# Designing a minibinder against a HicB-like antitoxin

The target was a HicB-like antitoxin of toxin-antitoxin system domain-containing protein.

Target sequence: MTSLKQAQDKKTQTFTAILHWEEDVYVAECPEVGTASQGETIEEAIANLREATELYLDEFPLSETAPRRLLTTFEVTSA

Starting binder: SNHPYQYRVLAAHINFYEMLAEKLAELKEMLAESSSEDEREELKDRIERVEEHMEIAKGNIQDVEARIAAN

A model of the two together, with the target as the first chain:
């Protein structure tokens, strides 16, 4: 039996994954929290990053002290 | 001929390993000071999970180090 409170525990929280190809593995980093992982496929690297980030949040909760972070890009011109 | 990108990757894994190591030390101190059986059991579970992820991060560090050495 699912209560409304239990249904609201299924929250979606979006984090950034930056992936880098390293010859034969993908390395994934989450800049918001500083977690890192790797995997032989993009899917595996993200799944491993998710697991590492879930551990991080369990041990370093964001709700009381963490400031929001913004990820953006900017352009540079070079010779 | 090392790839500069591989060194940034290595640093990311090392940083995560070091964050976990600091948390592990904190949890072990809390366990040493705890007298509650429920709290001690919870701390042991958290310690085990952190140790598991430290071993994973250590393996990732070793993989990247091996690639750097092979180049």
């Amino acid at each position: 039996m699912t209560s409304l409170k239990q249904a609201q525990d299924k929250k979606t929280q979006t984090f950034t994954a930056i992936l880098h190809w390293e010859e034969d593995v993908y390395v994934a980093e989450c800049p918001e929290v500083g977690t890192a992982s790797q995997g032989e496929t993009i899917e595996e690297a993200i799944a491993n990053l998710r697991e590492a980030t879930e551990l991080y949040l369990d041990e370093f909760p964001l709700s009381e002290t963490a400031p929001r972070r913004l990820l953006t890009t900017f352009e540079v011109t070079s010779a | 001929s090392n790839h500069p990108y591989q060194y940034r990757v290595l640093a990311a894994h090392i940083n995560f390993y070091e964050m976990l190591a600091e948390k592990l030390a904190e949890l072990k101190e809390m366990l040493a000071e705890s007298s509650s059986e429920d709290e001690r059991e919870e701390l042991k579970d958290r310690i085990e999970r952190v140790e598991e992820h430290m071993e994973i991060a250590k393996g990732n560090i070793q993989d990247v180090e091996a690639r750097i050495a092979a180049n």

All structures here were computed, and every outcome came from a predicted score for the interface rather than a measurement.

## The target's strands and the binder's termini

The first design, Y5V+F16H+R67K, scored about level with the starting binder, which remained the running best. In a shifted pose, binder V5 lacked the tyrosine's hydrogen bond to target H20 but lay against H20, E22 and V27. Binder position 16 moved from target T35 and A52 to L55 and Y56, and position 67 lost its salt bridge to target D24. New contacts, including a salt bridge from binder R8 to target E29, may have offset the losses.

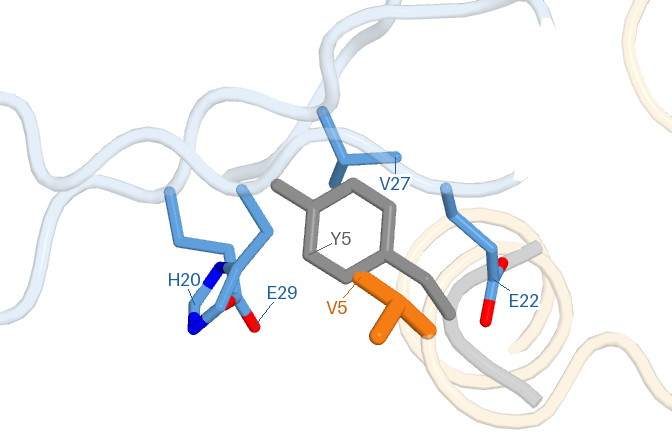
Y5V near target H20, E22, V27 and E29 (blue), with the old side chain in gray, the new one in orange and the old binder laid onto the new pose. Dashes in these pictures mark polar contacts in a single prediction; the text goes by what most predictions agree on, which may be fewer bonds.

N2S, in the binder's N-terminal loop, was predicted to be neutral and was not kept. Neither side chain had a lasting contact with the target.

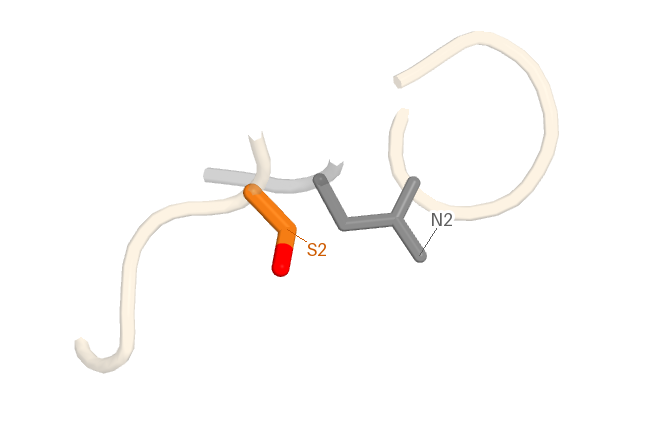
N2S, with no target residue near enough to draw.

N71Q, at the binder's C-terminus, left the score about the same and the running best in place. Neither amide engaged the target steadily. The bridge from binder R8 to target E29 reappeared, apparently too little to matter alone.

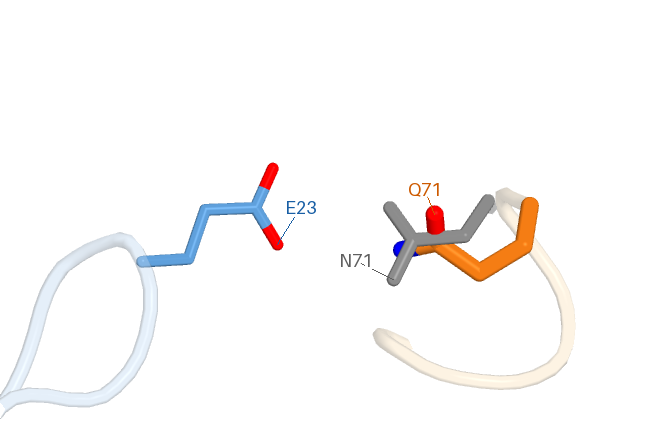
N71Q beside target E23.

## The acidic patches around target D24 and E59

L27P+R49K+R67E was inferior by the score and was dropped. Binder L27 had grazed target E59, R49 had met L55 and paired with D58, and R67 had paired with D24. The variant could not be placed reliably, so its contacts were unknown. Proline may have disrupted helix 1, and glutamate at 67 may have been repelled by the target's aspartate.

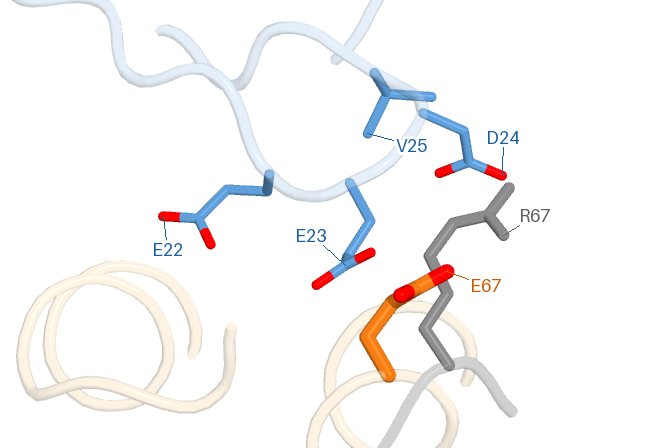
R67E with target E22, E23, D24 and V25.

K23V+N60S scored below the running best. In helix 1, binder K23 had hydrogen-bonded to the backbone of target E59 and leaned on F60, while in helix 2, N60 had hydrogen-bonded to target Q38. The shorter replacements plausibly fell short of those partners, although the new pose was too uncertain to tell.

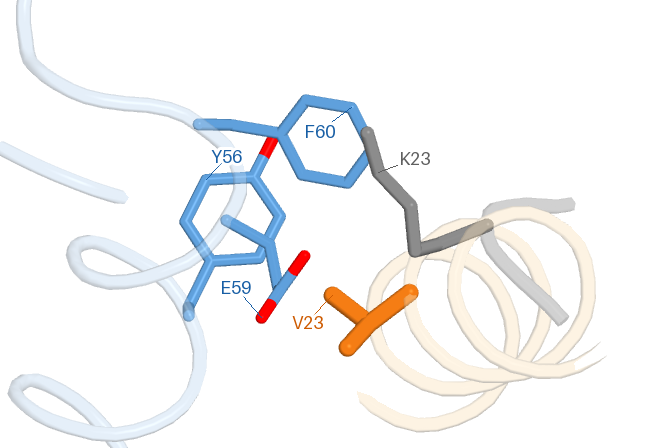
K23V near target Y56, E59 and F60.

E26M+R46M was predicted to be deleterious. Binder E26 had had no regular partner on the target, whereas R46 had formed a salt bridge with target E59. Uncharged methionine cannot supply that pairing, which suggests a cause, but the mutations were not separated and no dependable pose emerged.

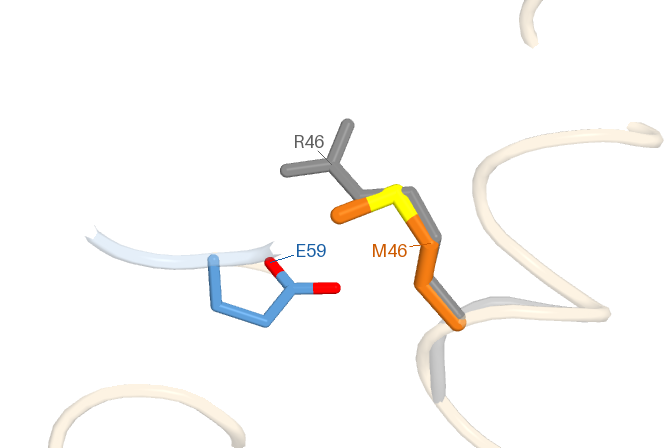
R46M near target E59, with the variant laid onto the earlier design's pose.

K23R+R46Y+R67K was predicted to bind more weakly. It altered both binder residues that made polar contacts with target E59, as well as the partner of target D24. Positions 23 and 67 stayed positive, but lysine and arginine differ in reach and hydrogen-bond geometry. With the binding mode unresolved, no single mutation could be blamed.

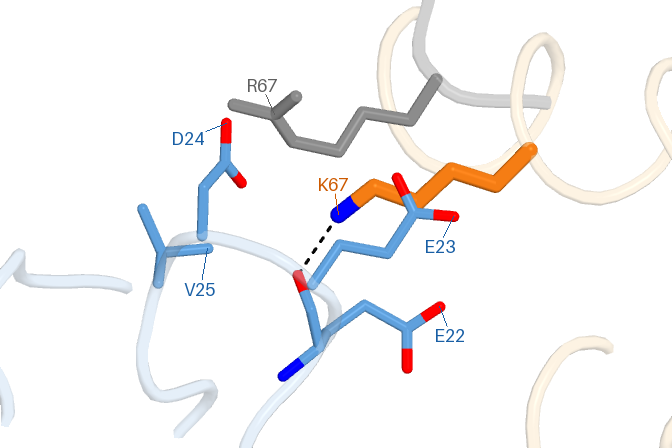
R67K with target E22, E23, D24 and V25.

With L27V+R67E, the modelled interface deteriorated, leaving the starting binder as the running best. Again the placement was unreliable. Reversing the charge opposite target D24 was a likely cost, though valine, which favors helices less than leucine does, may also have unsettled helix 1.

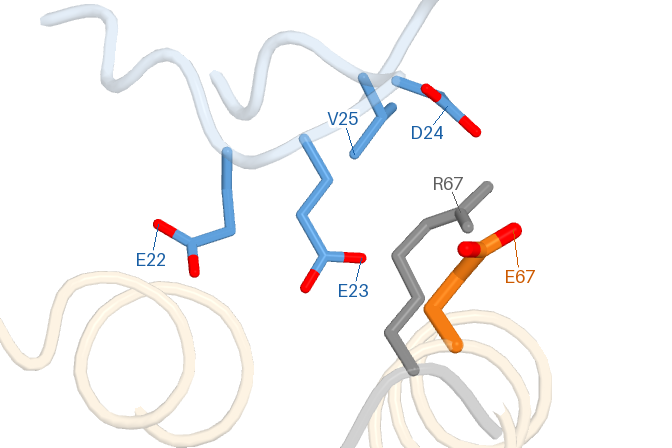
R67E alongside target E22, E23, D24 and V25.

## The binder's helices against the target's strands and helix

V9L+M19S, both in helix 1, scored far above the starting binder and became the running best. Binder L9 kept the valine's contact with target V27, while position 19 moved from target Y56 to F60. Binder R8 gained its bridge to target E29, and binder H13 lost touch with target S37. Leucine may have filled its site more fully, or the small serine may have relieved crowding, but neither was tested alone.

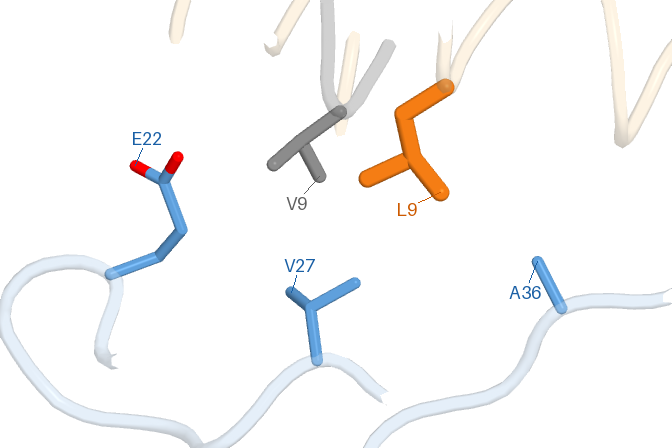
V9L near target E22, V27 and A36.

A11E+H53K+N71Q was superior by the score and was carried forward. Binder H53 had rested against target E51 and L55. In a shifted pose, K53 retained L55 and formed salt bridges with D58 and E59. Lysine suits such a site, offering a hydrocarbon stem to the leucine and a positive tip to the acids. It was the likeliest contributor, since binder E11 made no consistent contact and Q71 only brushed target E23. However, binder H3 and Y5 also gained hydrogen bonds to target E23 and H20, respectively, while binder L9 left target V27.

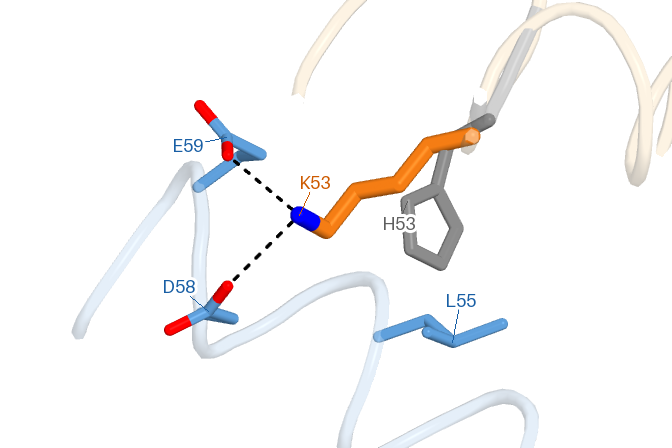
H53K with target L55, D58 and E59, the old binder superimposed on the new pose.

K53R+R67E was predicted to be strongly deleterious and was discarded. Binder R53 preserved both of the lysine's salt bridges. Binder R67, however, had paired with target D24, touched V25 and hydrogen-bonded to Q38, whereas E67 merely put a negative charge near D24. Repulsion there was the most evident explanation, although binder Y5 also lost its hydrogen bond to target H20.

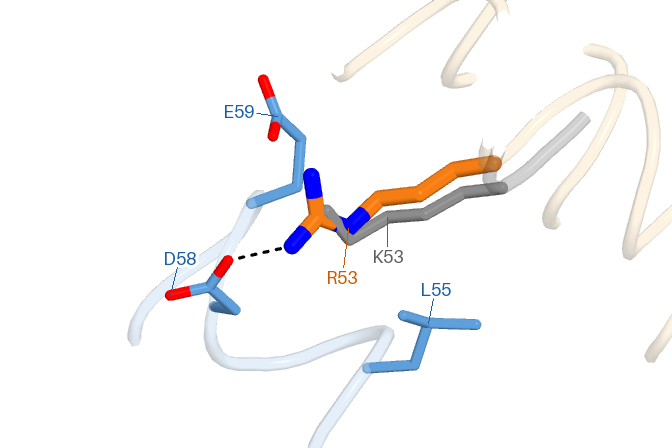
K53R facing target L55, D58 and E59.

Y5E+L20V+R67F scored far below the running best. Binder E5 kept the tyrosine's packing partners and backbone hydrogen bond, but not its bond to target H20. The shorter V20 reached target F60 but no longer E59, and F67 retained only target V25, having no charge or side-chain donor for D24 and Q38. Binder H3 and R8 lost polar contacts too, so the cost may have been spread over several sites.

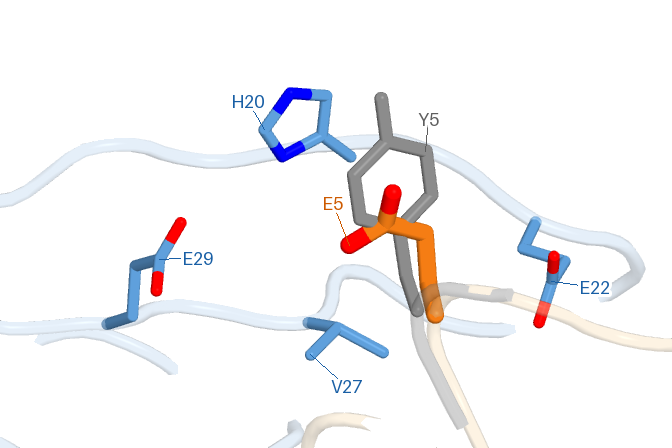
Y5E among target H20, E22, V27 and E29.

L9V+S19F+D45E was predicted to be neutral and was not adopted. Binder V9 touched target V27, A36 and S37, where leucine had touched A36, S37 and Q38. Binder F19 added target Y56 to F60, and position 45 stayed out of steady contact. The extra packing may have been balanced by hydrogen bonds lost from binder H3 and R67. In this combination, neither leucine at 9 nor a small residue at 19 was essential.

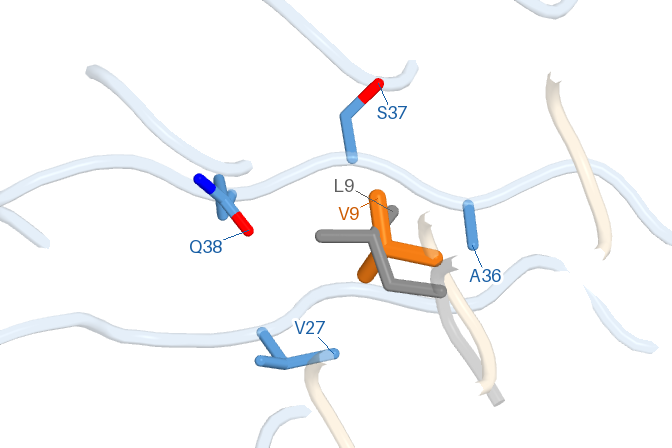
L9V near target V27, A36, S37 and Q38.

L9E was predicted to bind more tightly and became the running best. Glutamate lay along target A36, S37 and Q38, just as leucine had. Elsewhere, binder Q6 and Q71 gained hydrogen bonds to target E22 and D24, respectively, while those from binder H3 to target E23 and binder Y5 to target H20 disappeared. A polar side chain may suit this partly polar strand, but the contacts did not clearly explain the gain.

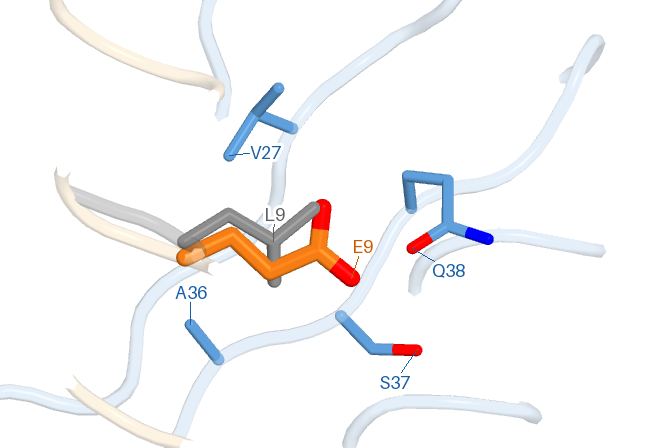
L9E near target V27, A36, S37 and Q38.

## The surface around target L55 and F60, and the binder's periphery

With H13R+L20S, the modelled interface deteriorated sharply, and the running best stood. Binder H13 had only skimmed target A36, and R13 gained a hydrogen bond to S37. However, binder S20 scarcely reached target F60, where leucine had rested on both E59 and F60, and binder I56 came away from target L55. Lost hydrophobic packing probably outweighed the new bond, though the bulky arginine may have had its own cost.

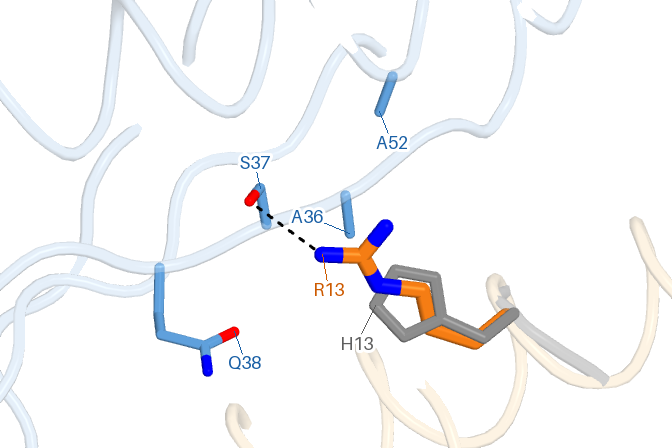
H13R with target A36, S37, Q38 and A52.

A32E+A70S scored about the same as the running best and was not kept. Neither binder position, one in each helix, held a stable target contact before or after. Binder K23 slipped off target F60 without evident penalty.

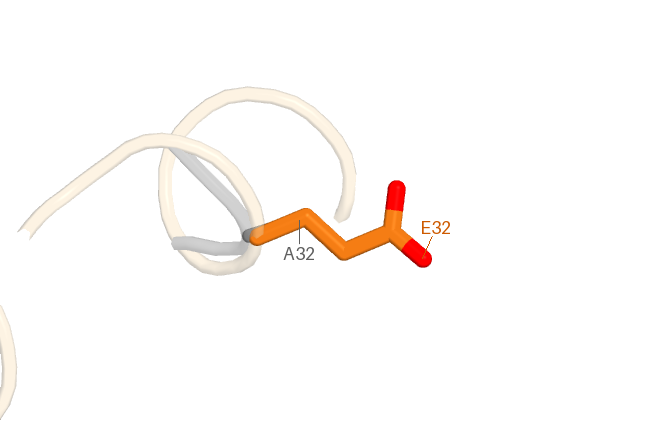
A32E, with the old binder laid onto the new pose and no target residue close enough to show.

F16L+K53R+Q71N was predicted to bind far more weakly. Binder F16 had spanned target L55, Y56 and F60, but the smaller leucine met only Y56. Binder R53 kept the salt bridges yet lost target L55, as did binder I56. Binder N71 lacked the hydrogen bond to target D24, and binder L20 parted from target E59. Thinner packing on the target's helix was a plausible cause, though no mutation was isolated.

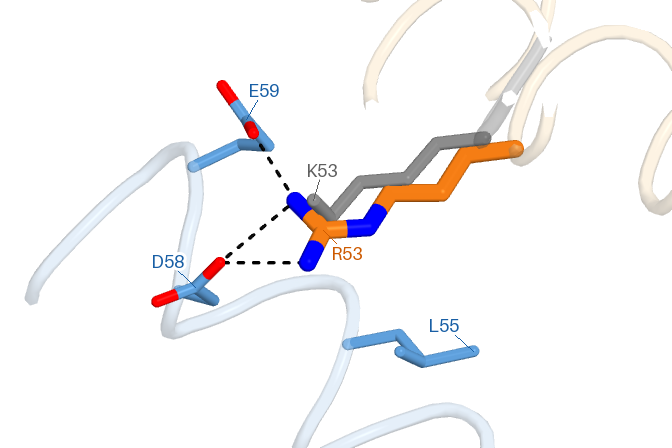
K53R beside target L55, D58 and E59.

## The whole interface

The best design overall came from the L9E step and scored far above the starting binder, differing from it by V9E+A11E+M19S+H53K+N71Q.

Final binder: SNHPYQYRELEAHINFYESLAEKLAELKEMLAESSSEDEREELKDRIERVEEKMEIAKGNIQDVEARIAAQ

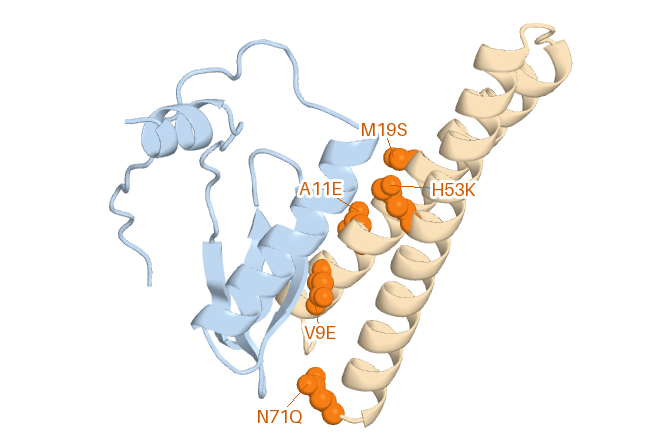
The final complex, with the target in pale blue, the binder in pale orange and the side chains that differ from the start as orange spheres.

On the target's helix, the predictions favored hydrophobic packing bordered by positive charge. Binder F16, L20 and I56 covered the patch formed by target L55, Y56 and F60, while binder R46 paired with target E59 and binder K53 with both D58 and E59. Nearby, binder position 19 accepted serine or phenylalanine.

Along the target's strands and loop, the favored design placed binder Y5 against target H20, E22 and V27, a positive R8 opposite target E29, and R67 on target V25, beside the acidic loop that binder Q71 hydrogen-bonded to. Glutamate over leucine at binder position 9 was the only gain traced to a single mutation.

The warnings all came from combined mutations and are less certain. The predictions disfavored negative charge at binder position 67, smaller side chains at 16 and 20, loss of the positive charge at 46, arginine in place of lysine at 53, proline within helix 1, and shortening K23 and N60 together.